Designing a minibinder against a snail intermediate filament domain

A tryptophan set in a β-strand was the landmark of this site on the LTD domain of non-neuronal cytoplasmic intermediate filament protein A from Helix pomatia. All structures and outcomes described here were computed, not measured.

Target sequence: GSMTVQRSSKGPIAFNSVDQSGSNIVIENTTSGARAKTQSLKGWRVDKTVAGRVAASIELKNYDLPPNTKYTIWAKGAKDRATADNEQIADMFSLGVG

Starting binder, 65 residues: MIIILENEDGTESSFSKEVKDVYKKHKKRFEKLKSAKEKFNLIKNLLIKMGVKEEDINLSSLKKV

The two are predicted to dock like this:
Amino acid sequence: GSMTVQRSSKGPIAFNSVDQSGSNIVIENTTSGARAKTQSLKGWRVDKTVAGRVAASIELKNYDLPPNTKYTIWAKGAKDRATADNEQIADMFSLGVG
Amino acid sequence: MIIILENEDGTESSFSKEVKDVYKKHKKRFEKLKSAKEKFNLIKNLLIKMGVKEEDINLSSLKKV
């Protein structure tokens, strides 16, 4: 199952949840109310570090993420291809089990 | 598998009981650290002492180029 992140970031883009089986990570545009602002994901990336080494680095798509909405990064083995604009497949991104 | 999420501003998000418990038990040590790298190394070393294998500890960091 997925676990919701309980700690708030001050930035406009933050992690929202991660699937414990390693299938996906969810990122959120946290702006809301009077501060609501669409955020471009261009130039953002997620780095995975295991045993002190960067094992994967995933650049996010050039996508404009609306306020208070989510963006999903799927592990390659969990989904074959993106079916919506608010998601991508991480060819080299794996959460690993065992 | 233990997954630690680090936001761009260096705030840490933890969702596993093991990680939350370690942060609570050692709160003052973590508050003294300035960098995300130092915080991650501390949590990693504490988890290893608890018997977690290093290859089962994953850090995912959100960054802006």
């Amino acid at each position: 199952g997925s676990m919701t992140v309980q700690r708030s970031s001050k930035g406009p883009i933050a992690f929202n949840s991660v699937d414990q089986s390693g299938s996906n990570i969810v990122i959120e545009n946290t702006t809301s109310g009077a501060r609501a602002k669409t955020q471009s994901l261009k130039g953002w990336r997620v780095d995975k570090t295991v045993a002190g080494r960067v094992a994967a680095s995933i650049e996010l798509k050039n996508y404009d993420l609306p306020p208070n909405t989510k963006y999903t990064i799927w592990a390659k083995g969990a989904k074959d291809r993106a079916t919506a604009d608010n998601e991508q497949i991480a060819d080299m991104f794996s959460l690993g089990v065992g | 598998m233990i997954i630690i999420l680090e936001n761009e501003d260096g705030t840490e998000s933890s969702f596993s009981k093991e990680v939350k418990d370690v942060y609570k038990k050692h709160k003052k040590r973590f508050e003294k650290l300035k960098s995300a790298k130092e915080k991650f190394n501390l949590i990693k070393n504490l988890l290893i002492k608890m018997g977690v294998k290093e290859e089962d500890i994953n850090l995912s960091s959100l960054k802006k180029v």

In the starting model, the binder's third strand paired with the target strand containing that tryptophan, W44, while its first strand lay against target A14, F15 and V18. Each mutant was made from, and compared with, the best design so far, called the reference. All substitutions were in the binder.

1. D56H was predicted to be probably looser than the reference, and was set aside. Loop residue D56 had only grazed target G98, and histidine found no lasting partner. These contacts did not explain the likely decline.

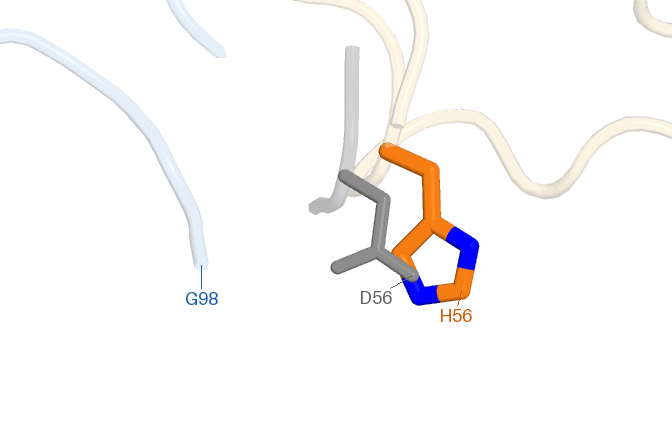
D56H near target G98, with the old side chain in gray, the new one in orange and the target in blue. Here and below, any dashes link polar atoms that lie close in one sampled model; only those that persist from model to model count as bonds in the text.

2. In a word, the prediction for I3R with E55W was neutral, and neither was kept. Loop position 3 traded nonpolar contact with target V18 for a hydrogen bond to the target G96 backbone. Binder W55 rested against target V50 and A51, where glutamate had only brushed V50. Gains and losses may have cancelled.

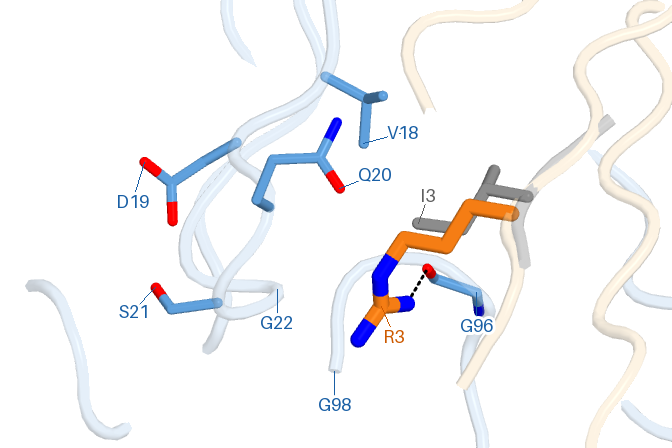
I3R among target V18, Q20 and G96.

3. With D9Q, the modelled binder appeared to bind less tightly, so aspartate stayed. From its loop, D9 had hydrogen-bonded to target S9 and the K10 backbone. The mutant could not be placed reliably, leaving only the inference that a short, charged side chain suited this target loop better.

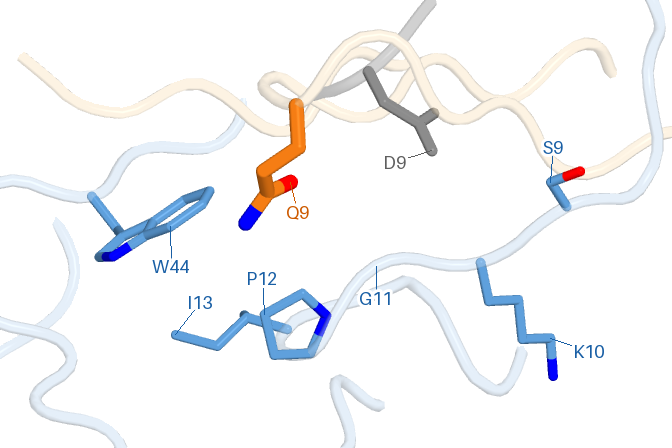
D9Q beside target S9, K10 and G11.

4. E54Y retained the predicted affinity of the reference and was not adopted. Both side chains touched target A51, and tyrosine added hydrogen bonds to the backbone of target A51 and G52. Such bonds at an exposed loop may merely replace bonds to water.

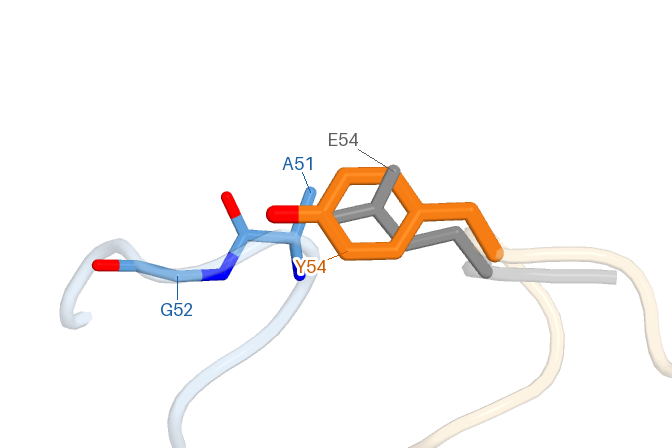
E54Y beside target A51 and G52.

5. Computed binding was impaired for K20T with L62V, and both were dropped. K20, in the first helix, had no persistent target contact, whereas L62, in the third strand, nestled among target I13, A14, F15 and W44. The shorter valine may have underfilled that patch, but the mutant's placement was uncertain and neither substitution was tested alone.

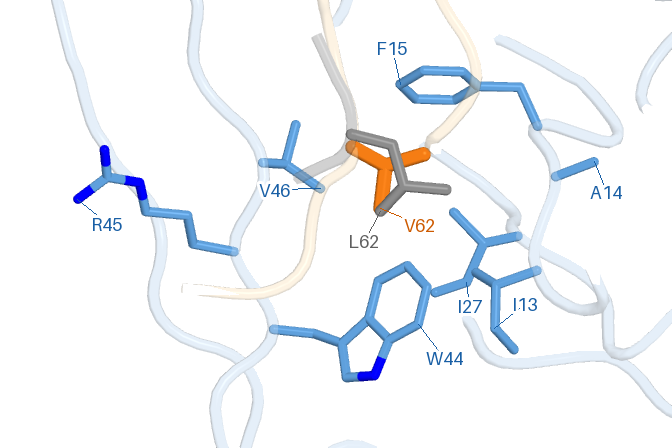
L62V among target I13, A14, F15 and W44.

6. E12L with F15E was expected to leave the binder far better able to bind, and this mutant became the reference. In the second strand, L12 skimmed target M3 and T4, where E12 had no regular partner. Loop position 15 went from lying against target M3, V18 and Q20 to making only glancing contacts. Meanwhile, target M3 gained a backbone hydrogen bond with binder S14 and contact with binder Y23. The pair may have helped the target's N-terminal segment settle against the binder.

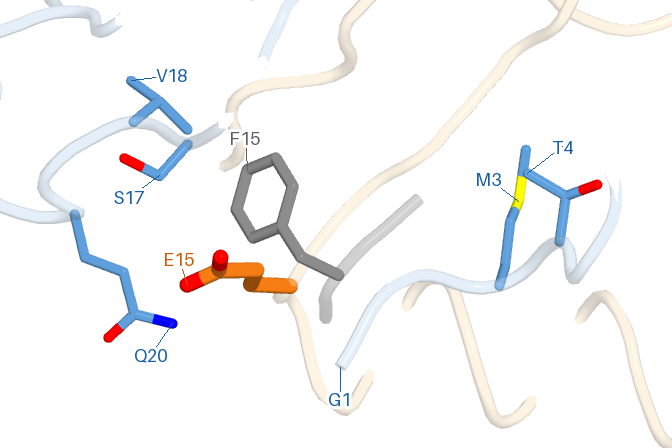
F15E near target M3, V18 and Q20.

7. N58P was predicted to bind slightly more tightly and was carried forward. Asparagine had hydrogen-bonded to the target G96 backbone, while proline leaned on target K48. Proline restricts backbone motion and may have steadied the loop leading into the third strand, where binder L62 now also reached target I27.

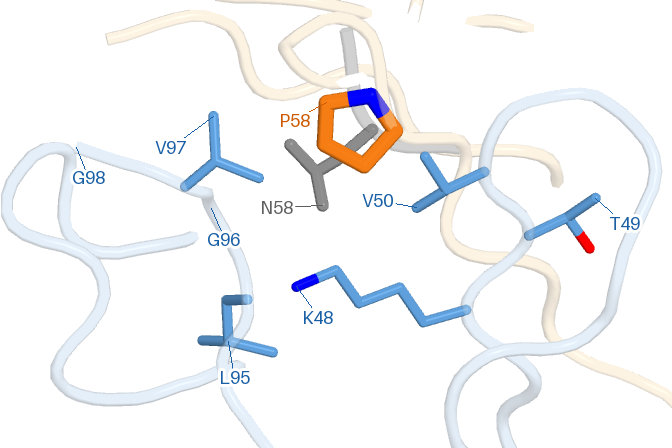
N58P near target K48 and G96.

8. For L5Y, the computed verdict was worse, and leucine stayed. Tyrosine preserved this first-strand position's contacts with target F15 and V18, adding S17 and a hydrogen bond to the V18 backbone. Despite these additions, the ring may have fitted the surface less comfortably than leucine.

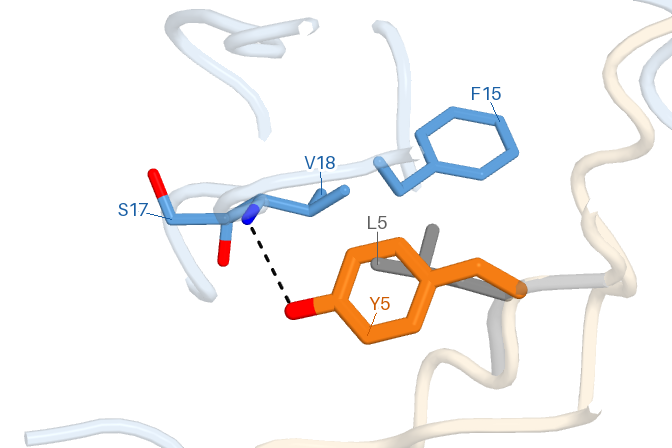
L5Y against target F15, S17 and V18.

9. With L5W, the binder appeared to hold the target less tightly in the model, and the reference stood. Tryptophan also added target S17 to leucine's partners, but binder N7 lost its contact with target A14 and its hydrogen bond to the target F15 backbone. Together, the two aromatic mutants suggested limited room at position 5.

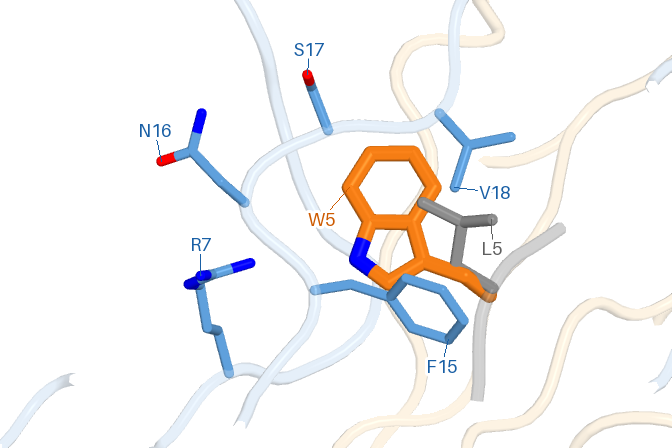
L5W against target F15, S17 and V18.

10. S61A left predicted affinity level with the reference and was not kept. Serine and alanine made the same main-chain hydrogen bond with target D47. Strands pair through their backbones, which probably made the hydroxyl dispensable.

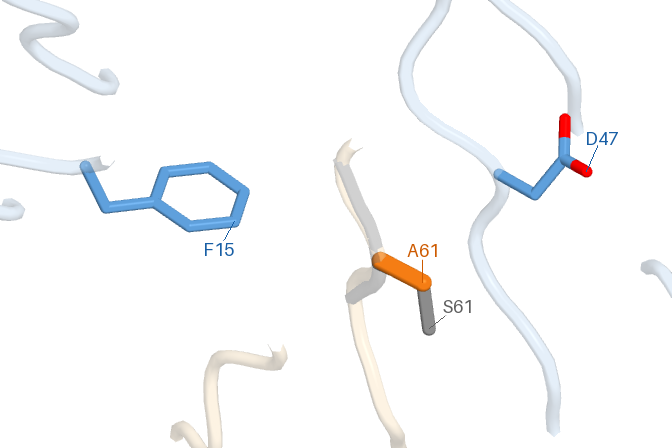
S61A near target F15 and D47.

11. For D9S, modelled binding was severely impaired, and aspartate was retained. D9 had sat against target S9 and K10, whereas serine held no lasting contact and the binder shifted on the target. Since both a longer and a shorter neutral side chain fared worse, aspartate's charge, reach or both probably mattered.

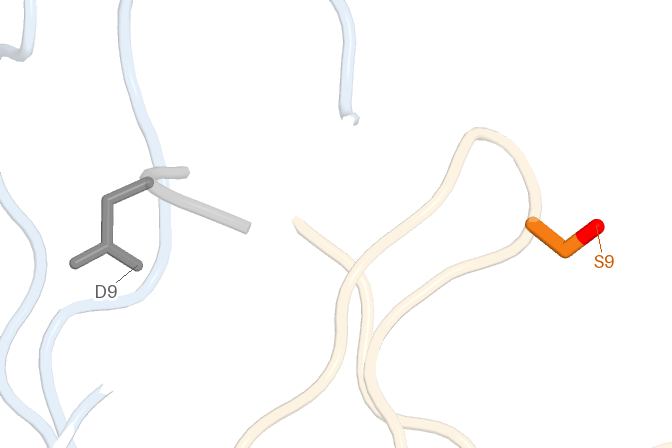
D9S, with the old binder superimposed on the new pose and no target residue near enough to draw.

12. E54I with K63N was expected to leave the binder far less able to bind, and was discarded. Position 54 lost touch with target A51. In the third strand, N63 kept the backbone pairing with target R45 but replaced lysine's salt bridge to target D47 with a hydrogen bond. Either substitution, or their combination, could have been responsible.

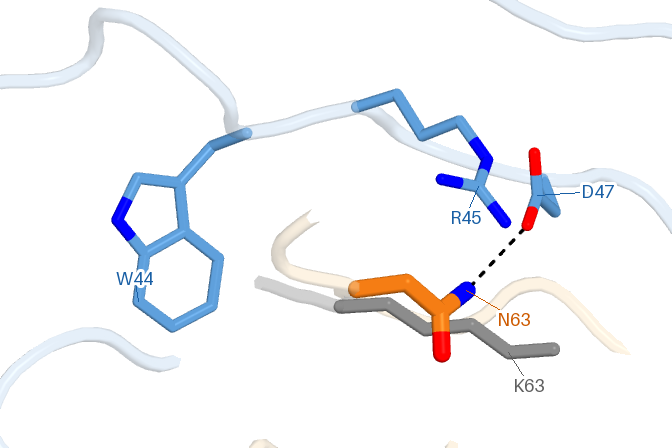
K63N beside target W44, R45 and D47.

13. E15Y was predicted to be on par with the reference, so glutamate remained. E15 had by now rested on target Q20, while tyrosine spread across target G1, S2, N16 and S17 and hydrogen-bonded to the N16 backbone. Binder L5 lost contact with target V18, possibly offsetting the broader footprint.

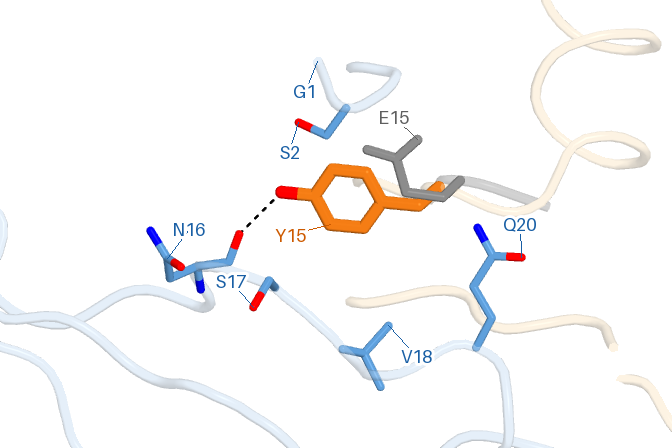
E15Y among target G1, S2, N16, S17 and Q20.

14. The computed effect of K39L was, in short, neutral, and it was not carried on. Lysine in the second helix had no stable target partner, and leucine reached target Q6. However, binder S14 and Y23 let go of target M3, so the mutant may simply have exchanged one foothold for another.

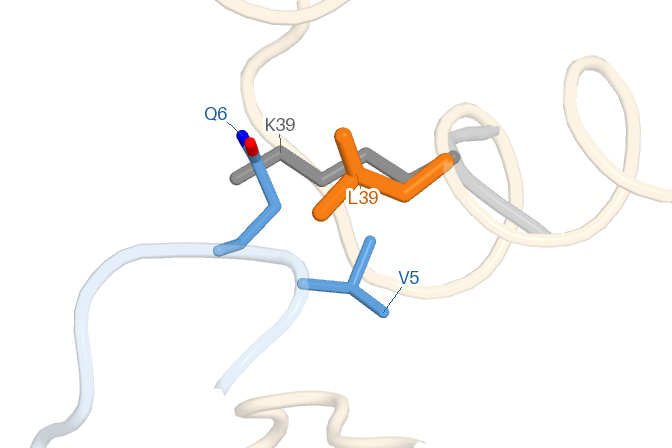
K39L near target V5 and Q6.

15. With S60I, the modelled binder appeared to bind more tightly and became the reference. Serine in the third strand had made only faint contacts, whereas isoleucine fitted against target F15, K48, M92 and F93. A branched hydrocarbon probably filled this largely nonpolar pocket better, and isoleucine also favors strand geometry.

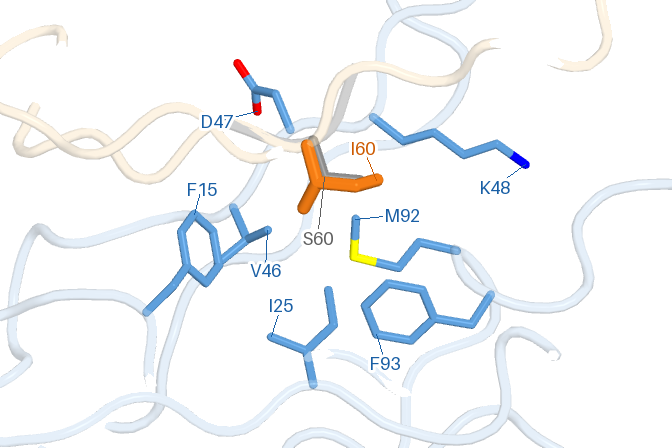
S60I among target F15, K48, M92 and F93.

16. L12E greatly diminished predicted affinity, so leucine was kept. Reversing this one substitution showed that L12 mattered in this background, although its light contacts with target M3 and T4 hardly explained so large an effect. Glutamate instead grazed target Q6 and S8, while binder V19 and Y23 lost target M3, and binder I60 lost target M92. Leucine may have supported a nonpolar setting for target M3.

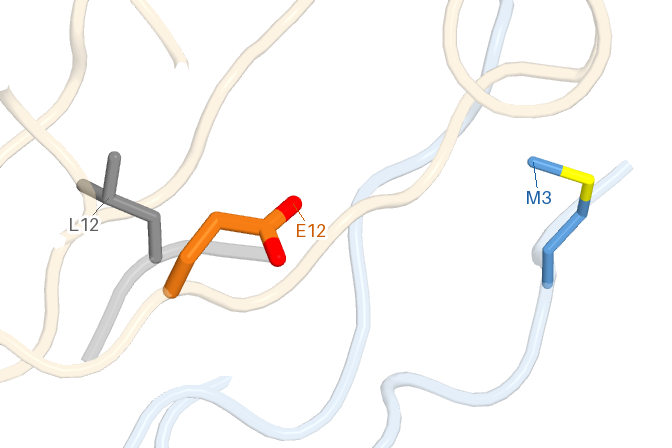
L12E near target M3.

17. For L59D, computed binding was impaired, and the reference was unchanged. Both residues made the backbone hydrogen bond with target T49, so direct contacts did not account for the difference. Aspartate's low strand propensity, or its charge, may have unsettled the binder's third strand.

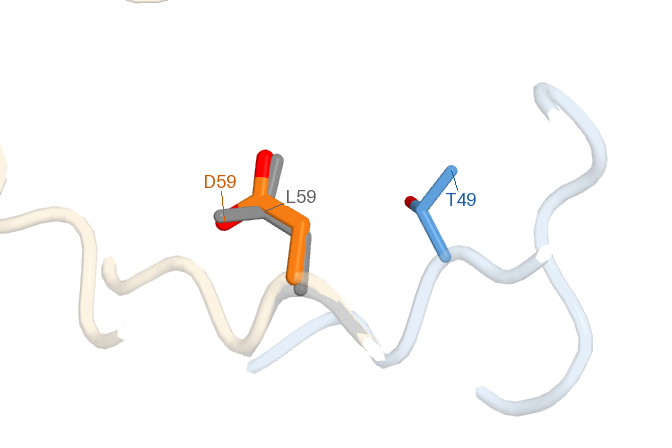
L59D beside target T49.

18. E54V with K63M was expected to leave the binder about as able to bind, and was not adopted. Valine maintained contact with target A51. Methionine kept the backbone pairing with target R45 and lay against R45 and D47, giving up both the salt bridge to D47 and the like-charge proximity to R45. The salt bridge thus seemed dispensable here, making its loss an incomplete explanation for mutant 12.

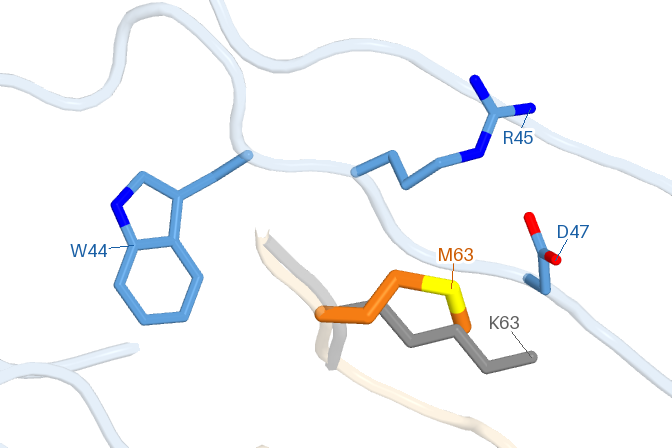
K63M beside target W44, R45 and D47.

The best design overall was mutant 15, carrying E12L, F15E, N58P and S60I. It was predicted to bind far better than the start, with a confidently modelled interface.

Final binder: MIIILENEDGTLSSESKEVKDVYKKHKKRFEKLKSAKEKFNLIKNLLIKMGVKEEDIPLISLKKV

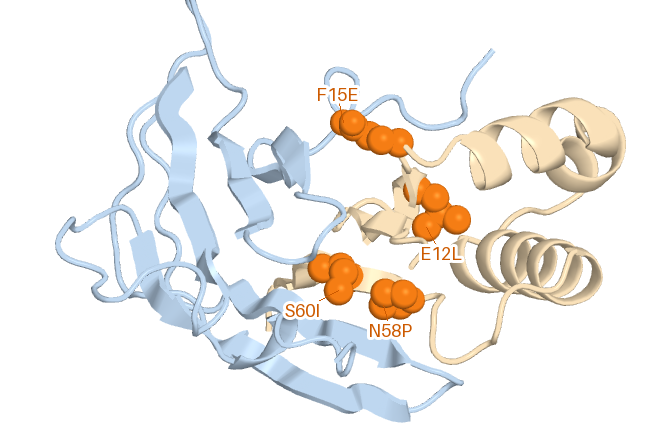
The final complex, with the target in pale blue, the binder in pale orange and the side chains of E12L, F15E, N58P and S60I as orange spheres.

The predictions favored a binder strand paired along target G43 to T49 through the backbones of binder residues 59, 61, 63 and 65. Between these, aliphatic I60 and L62 met the nonpolar surface around target F15, W44, M92 and F93, and proline at 58 helped slightly. Elsewhere on the binder, they favored leucine at 5 against target F15 and V18, aspartate at 9 beside target S9 and K10, and leucine at 12 near target M3. Binder position 15 accepted glutamate or tyrosine, and 39 and 61 tolerated the substitutions tried.

The predictions disfavored large aromatics at binder position 5, glutamine or serine at 9, and acidic side chains at 12 or 59. Valine at 62 and asparagine at 63 remained suspect, though each was tested only alongside another substitution. Added contacts alone were a poor guide to predicted binding.